Interviewer: The target is a nuclear transport factor 2 family protein from Arthrobacter: MTHSPTGTAAAPRTASAAGAAADSDIELIRRLTHEYVSALDGGRLDDLLALFTEDGVWDGTGWGIPAVQGTAALREFFTSTMASNRGTCHLVLNHIIDVDGDAAKGTAYFHAFGRRLDGSLQDSLGLYSDSFARTARGWKFARRSVSGLLTPPAAD

The starting binder is: SEEFEERFHKLRRELYAVMWDIYFGNKDYEKMEKKLKKLEKEVEELLKEAEENLDPNDPEVKKLLKDIRTLLEQVEMVLEVVRRKMQ

In silico complex, binder last:
């Protein structure tokens, strides 16, 4: 074993560099989740699609509907979504986000309101379960899954 | 091929509209079931016509056929969900 000092002459780390990087990633991912609901409620289709990876998934199977995968299918799905109501408002709360390198997972509660085309109001209470991937353009949704929390309307 | 792709995209959008209604919209399950039965027939017809008329060795045709088969499975899955809600 040679003399090579294992320590570098680098300045002492302040907070753990791994911890500081993970905290920054959590903040960026939380922003990503807020950008999703802003784009969806704002009818900004291209902004919404840009938040997903190319193979990204919107997964409605917890509500009894099939998963939708890939940019082309997501475009058609969100186009149909936006055409099927007179507006929505999504509130997302209670994020838990865990980062593991270039991947992350998160959960959040949501309460969403929508005005149907006939003018009636509908609301939904549920859970987002998310997978995220770090890309050259930042964090993106790899998968956003929805499920019911108290009385899941689609699963029952 | 372009005609088959246009029919496929139209049918997929029709399924997605029903999926949205299950998730968030009006829950008129009888109307949904009627739409889905018609959609199932239309996707089956599209698949049969595509298999009969397009070159199965063309990579773009292989992709389209796979996508149509996936759409049929999705329509059948959503139809089962709607029927359970009607019971």
């Amino acid at each position: 074993m040679t003399h090579s000092p294992t320590g570098t002459a680098a300045a002492p780390r302040t907070a753990s560099a791994a911890g500081a990087a993970a905290d920054s990633d959590i903040e960026l991912i939380r922003r990503l989740t807020h950008e999703y609901v802003s784009a969806l409620d704002g009818g900004r289709l291209d902004d919404l699609l840009a938040l997903f990876t190319e193979d990204g998934v919107w997964d409605g199977t917890g509500w009894g509907i099939p998963a939708v995968q890939g940019t082309a299918a997501l475009r058609e799905f969100f186009t149909s979504t936006m055409a099927s109501n007179r507006g929505t408002c999504h509130l997302v709360l209670n994020h838990i986000i865990d980062v593991d390198g270039d991947a992350a997972k998160g959960t959040a509660y949501f309460h969403a309101f929508g005005r149907r085309l006939d003018g009636s109001l509908q609301d939904s209470l549920g859970l987002y379960s998310d997978s995220f991937a770090r890309t050259a353009r930042g964090w993106k949704f790899a998968r956003r899954s929805v499920s019911g929390l108290l009385t899941p309307p689609a699963a029952d | 091929s372009e005609e088959f792709e246009e029919r496929f995209h139209k049918l997929r959008r029709e399924l997605y509209a029903v999926m949205w209604d299950i998730y968030f919209g009006n829950k008129d399950y009888e109307k949904m079931e009627k739409k889905l039965k018609k959609l199932e027939k239309e996707v089956e017809e599209l698949l049969k016509e595509a298999e009969e008329n397009l070159d199965p060795n063309d990579p773009e045709v292989k992709k389209l056929l796979k996508d149509i088969r996936t759409l049929l499975e999705q329509v059948e899955m959503v139809l089962e969900v709607v029927r359970r809600k009607m019971q």

Designer: None of these binders has been made or tested, so all structures and binding effects are predictions.

Interviewer: Which way does affinity move with the binder mutations Y16S/W20Q?

Designer: Downward, as predicted. Two aromatics in helix 1 become smaller and polar, perhaps removing surface that could be buried. Neither version has a reliable pose, so contacts can't confirm that. The starting design remains the parent sequence.

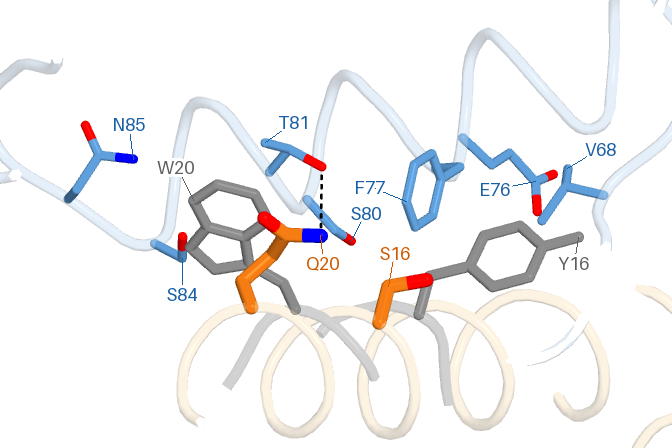
Y16S/W20Q near target F77 and T81, with old side chains gray, new ones orange and target residues blue. These views use one predicted model apiece and draw its polar contacts as dashes; only those that persist from model to model count as bonds in the text.

Interviewer: Tighter or looser after H9D/I22S/N26Y?

Designer: Looser, the prediction says, so they are dropped. Helix 1 gains an acid and loses a hydrophobic side chain, while the following loop gains a ring. Without a trustworthy pose, the cause is unclear.

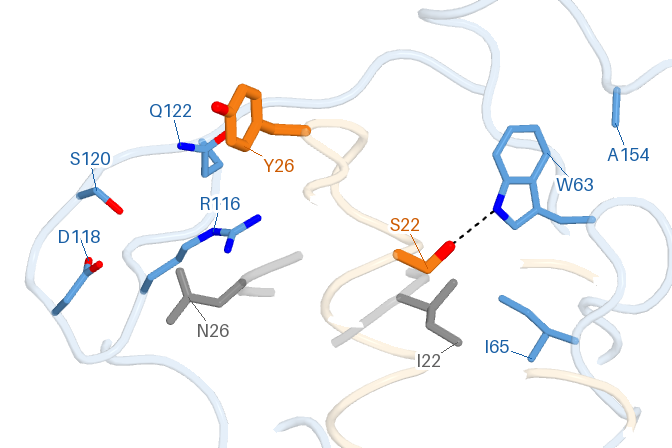
I22S/N26Y, with target W63, I65 and R116.

Interviewer: True or false: Y16I alone would cost some binding.

Designer: True, predicted binding falls and the parent sequence stands. A branched aliphatic side chain may be a poor substitute for the ring, though neither version docks convincingly.

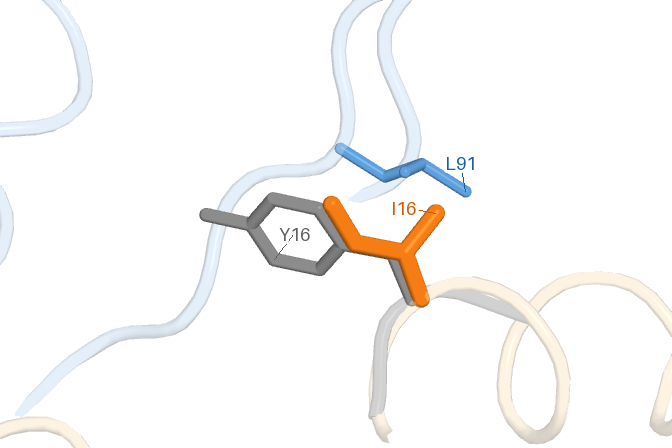
Y16I near target L91, with the old binder laid onto the new pose.

Interviewer: Where does affinity go with A17S/F24T?

Designer: Upward in the prediction, making this the parent sequence. A credible pose now appears. In helix 1, the binder's S17 grazes target S80 and S84, while its T24 makes a backbone hydrogen bond to target R116 and rests against Q122. The mutations come together, so neither gets the credit alone.

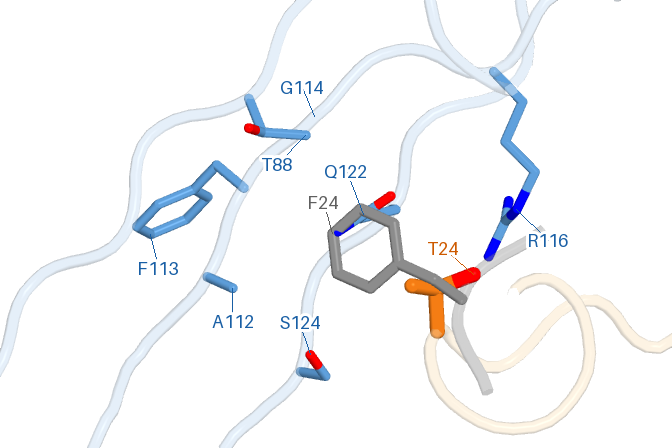
F24T, with target R116 and Q122.

Interviewer: Is binding tighter or looser with K27R?

Designer: Predicted to be far looser, so lysine stays. This loop residue only brushes target T151, and arginine keeps its charge, yet the pose becomes uncertain. That faint contact doesn't explain so large a loss.

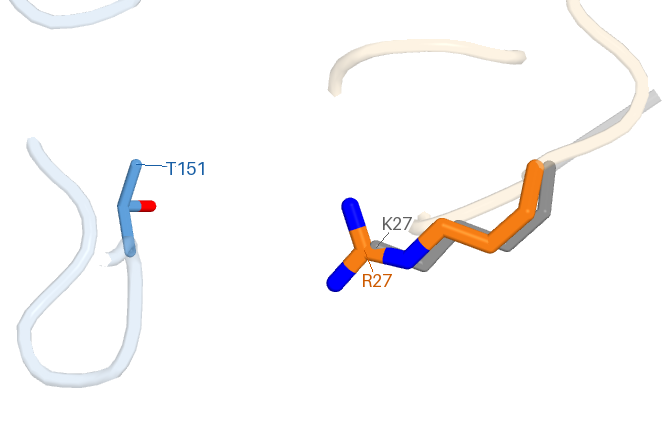
K27R, with target T151.

Interviewer: True or false: Y16W/Q74F would weaken binding.

Designer: True, the predicted loss is large, and both are discarded. In the parent sequence, Y16 lies against target V68, E76 and F77, and Q74 in helix 3 meets target P66. The bulkier rings leave no dependable pose, possibly because one or both crowd the interface.

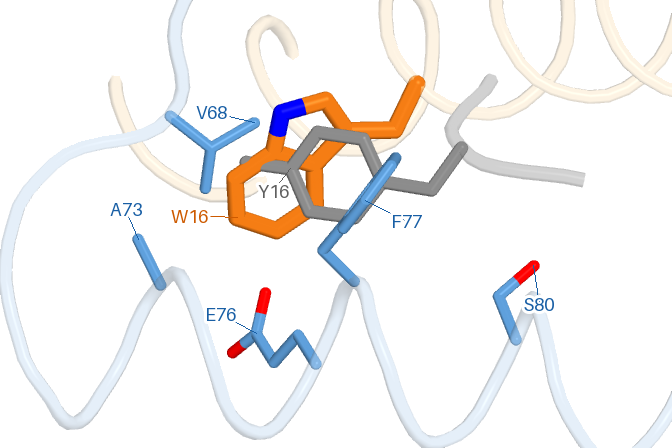
Y16W, with target V68, E76 and F77.

Interviewer: In which direction does S17W move affinity?

Designer: Sharply downward, by prediction, so serine stays. It sits just within reach of target S80 and S84, and with tryptophan the binder has no clear placement. I infer there is too little room for an indole.

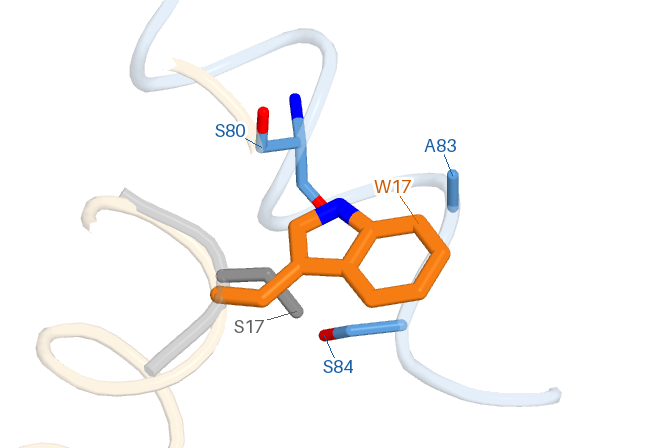
S17W, with target S80, A83 and S84.

Interviewer: Tighter or looser after Q74D?

Designer: Tighter, as modelled, and it carries forward. Aspartate leans on target P66 just as glutamine does, and the binder's M19 gains contact with target F77. The shorter side chain may let the helices settle differently, but no partner for its charge is evident.

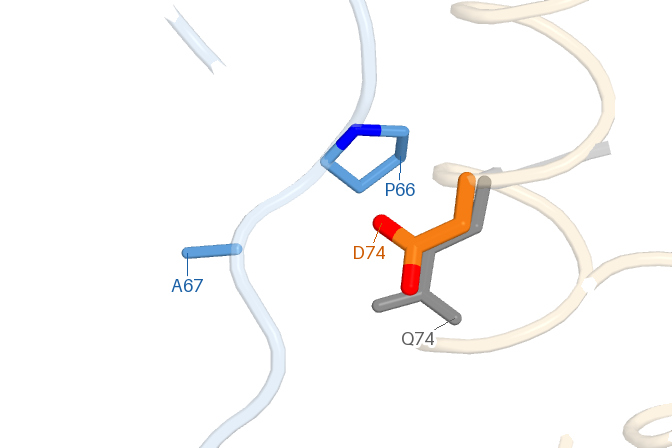
Q74D, with target P66 and A67.

Interviewer: True or false: T24D/E76K/K85Q would cost the binder some of its grip.

Designer: False; it gains predicted binding, and all three join the parent sequence. Binder D24 keeps the backbone hydrogen bond to target R116 and adds a hydrogen bond to Q122, whose amide suits a carboxylate. Binder W20 also settles against target F77 and hydrogen-bonds to its backbone. Binder positions 76 and 85, in helix 3, make no lasting contact before or after, though this step can't exclude a contribution from them.

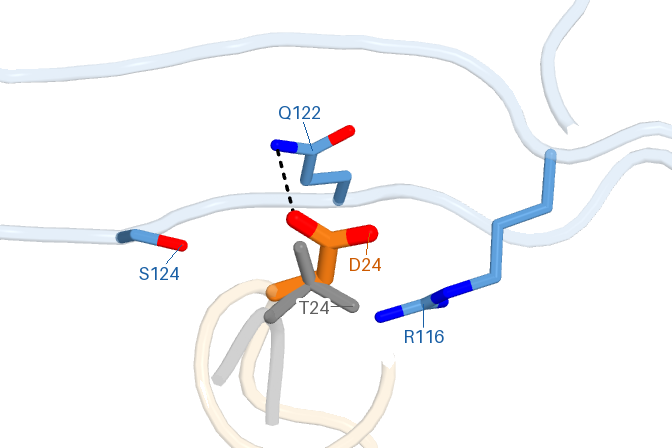
T24D, with target R116, Q122 and S124.

Interviewer: Which way does affinity move with R13K/Y16F?

Designer: Steeply downward in the prediction, so neither is kept. In helix 1, R13 touches target E76, whereas the shorter lysine finds no steady partner. Binder F16 still meets target E76 and F77 but loses V68. Binder W20 picks up target S84 while losing its hydrogen bond to F77. The missing guanidinium, the missing hydroxyl or both could be responsible.

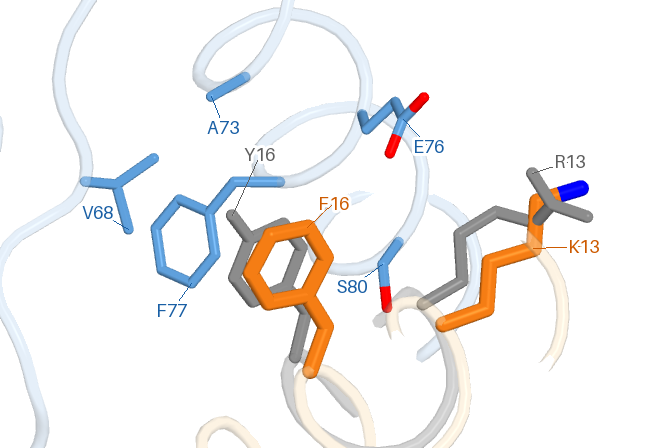
R13K/Y16F, with target V68, E76 and F77.

Interviewer: Does V18I/V81F tighten or loosen binding?

Designer: It tightens the modelled binding, and both carry forward. Position 18 in helix 1 has no consistent target contact with either side chain. In helix 3, F81 sits against target G64, as valine does. A broad ring may cover the backbone at a glycine better, but the contacts don't settle which mutation helps.

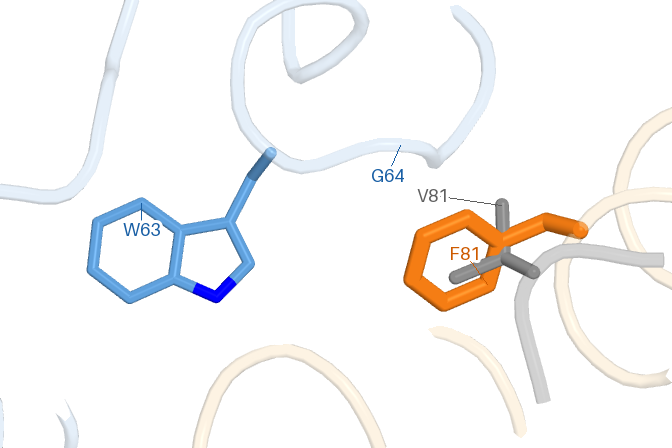
V81F, with target W63 and G64.

Interviewer: True or false: D24F would sacrifice binding.

Designer: False; predicted binding improves, giving a new parent sequence. Aspartate rests on target Q122, whereas phenylalanine nestles against target T88, H90, A112, F113 and G114 and forms a backbone-to-backbone hydrogen bond with D123. The binder's Y23 gains packing against target H90 and A112, and its R13 forms a salt bridge with target E76.

Burying a ring against these strands appears to be worth more than a polar contact. This also restores the starting residue, so the earlier gain from A17S/F24T need not mean that phenylalanine is a poor fit.

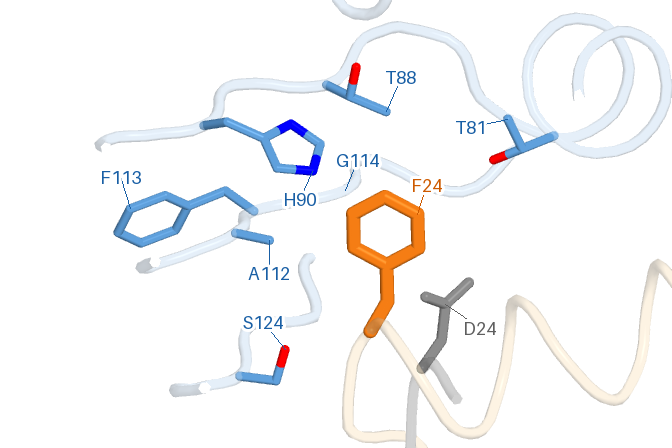
D24F, with target T88, H90, A112, F113 and G114.

Interviewer: Where does Y16L take affinity?

Designer: Far downward, as computed, so tyrosine stays. Leucine touches target S80 instead of V68, E76 and F77. The binder's H9 loses its hydrogen bond and packing with target E76, and its R12 leaves target A73, although its M19 gains target I65. Since this mutation comes alone, it suggests that tyrosine helps seat this whole stretch of helix 1.

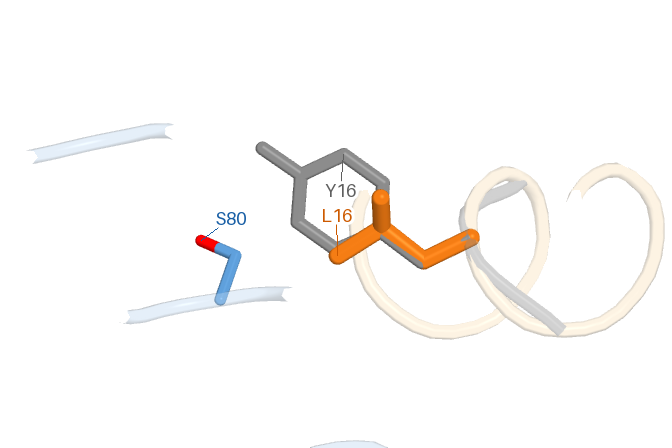
Y16L near target S80, with the old binder laid onto the new pose.

Interviewer: Tighter or looser after R12L/Y16Q/F81H?

Designer: Much looser in the prediction, and the parent sequence is unchanged. Leucine can't make the salt bridge from binder R12 to target E76, glutamine lacks the ring of binder Y16, and histidine is more polar than binder F81, which now lies against target W63 and I65. No reliable pose remains, and any of the three could contribute.

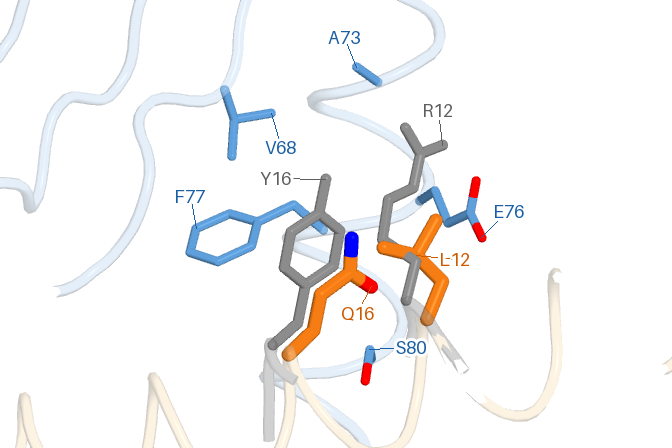
R12L/Y16Q, with target A73, E76 and F77.

Interviewer: True or false: I22M would cost some binding.

Designer: True, binding is expected to weaken, so isoleucine stays. It only skims target W63 and I65 from helix 1. Methionine presses against target I65, as does binder M19, but in helix 3, M77 loses target G64 and I65, and V78 loses I65 too. The longer side chain may win its contact by displacing its neighbours.

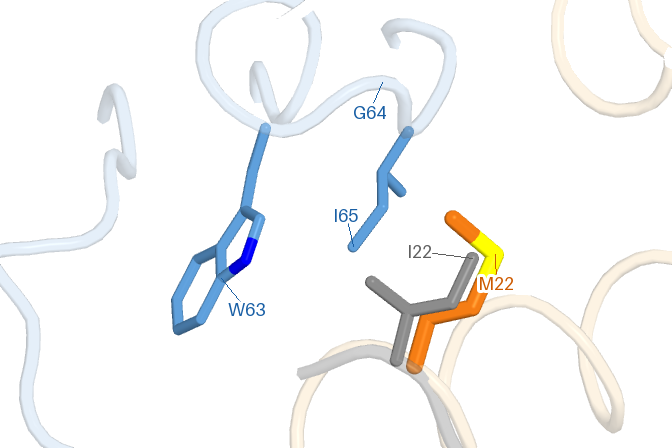
I22M, with target W63, G64 and I65.

Interviewer: Which design comes out best overall?

Designer: The one carrying A17S/V18I/Q74D/E76K/V81F/K85Q, predicted to bind far better than the start, with a confidently modelled interface: SEEFEERFHKLRRELYSIMWDIYFGNKDYEKMEKKLKKLEKEVEELLKEAEENLDPNDPEVKKLLKDIRTLLEDVKMVLEFVRRQMQ

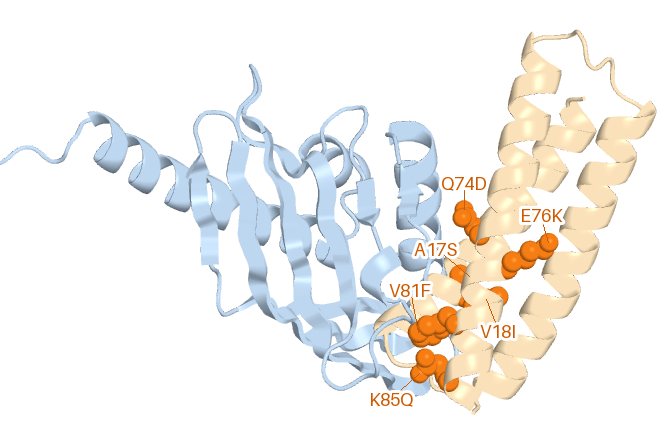
The final complex, with the target pale blue, the binder pale orange and side chains that differ from the start as orange spheres.

Interviewer: What does this target want from a binder?

Designer: The predictions favor an aromatic face on helix 1. Binder Y16 covers target V68, E76 and F77, and binder W20 lies against target F77, F78 and T81, hydrogen-bonding to the F77 backbone. Binder Y23 and F24 cover the target's strands around H90 and A112, with the tyrosine hydrogen-bonding to target H90 and Y128.

Around those rings, the favored design has complementary polar groups: its H9, R12 and R13 engage target E76, its D21 pairs with target R116, and its small S17 makes a backbone hydrogen bond to target S80. From helix 3, hydrophobic M77, V78 and F81, along with the short D74, cover the target from W63 to P66.

The predictions argue against replacing binder Y16, since every step that does so fares worse, though only isoleucine and leucine appear alone. They also disfavor tryptophan at binder position 17, methionine at 22 and arginine at 27, so even a conservative mutation at a light contact can be costly.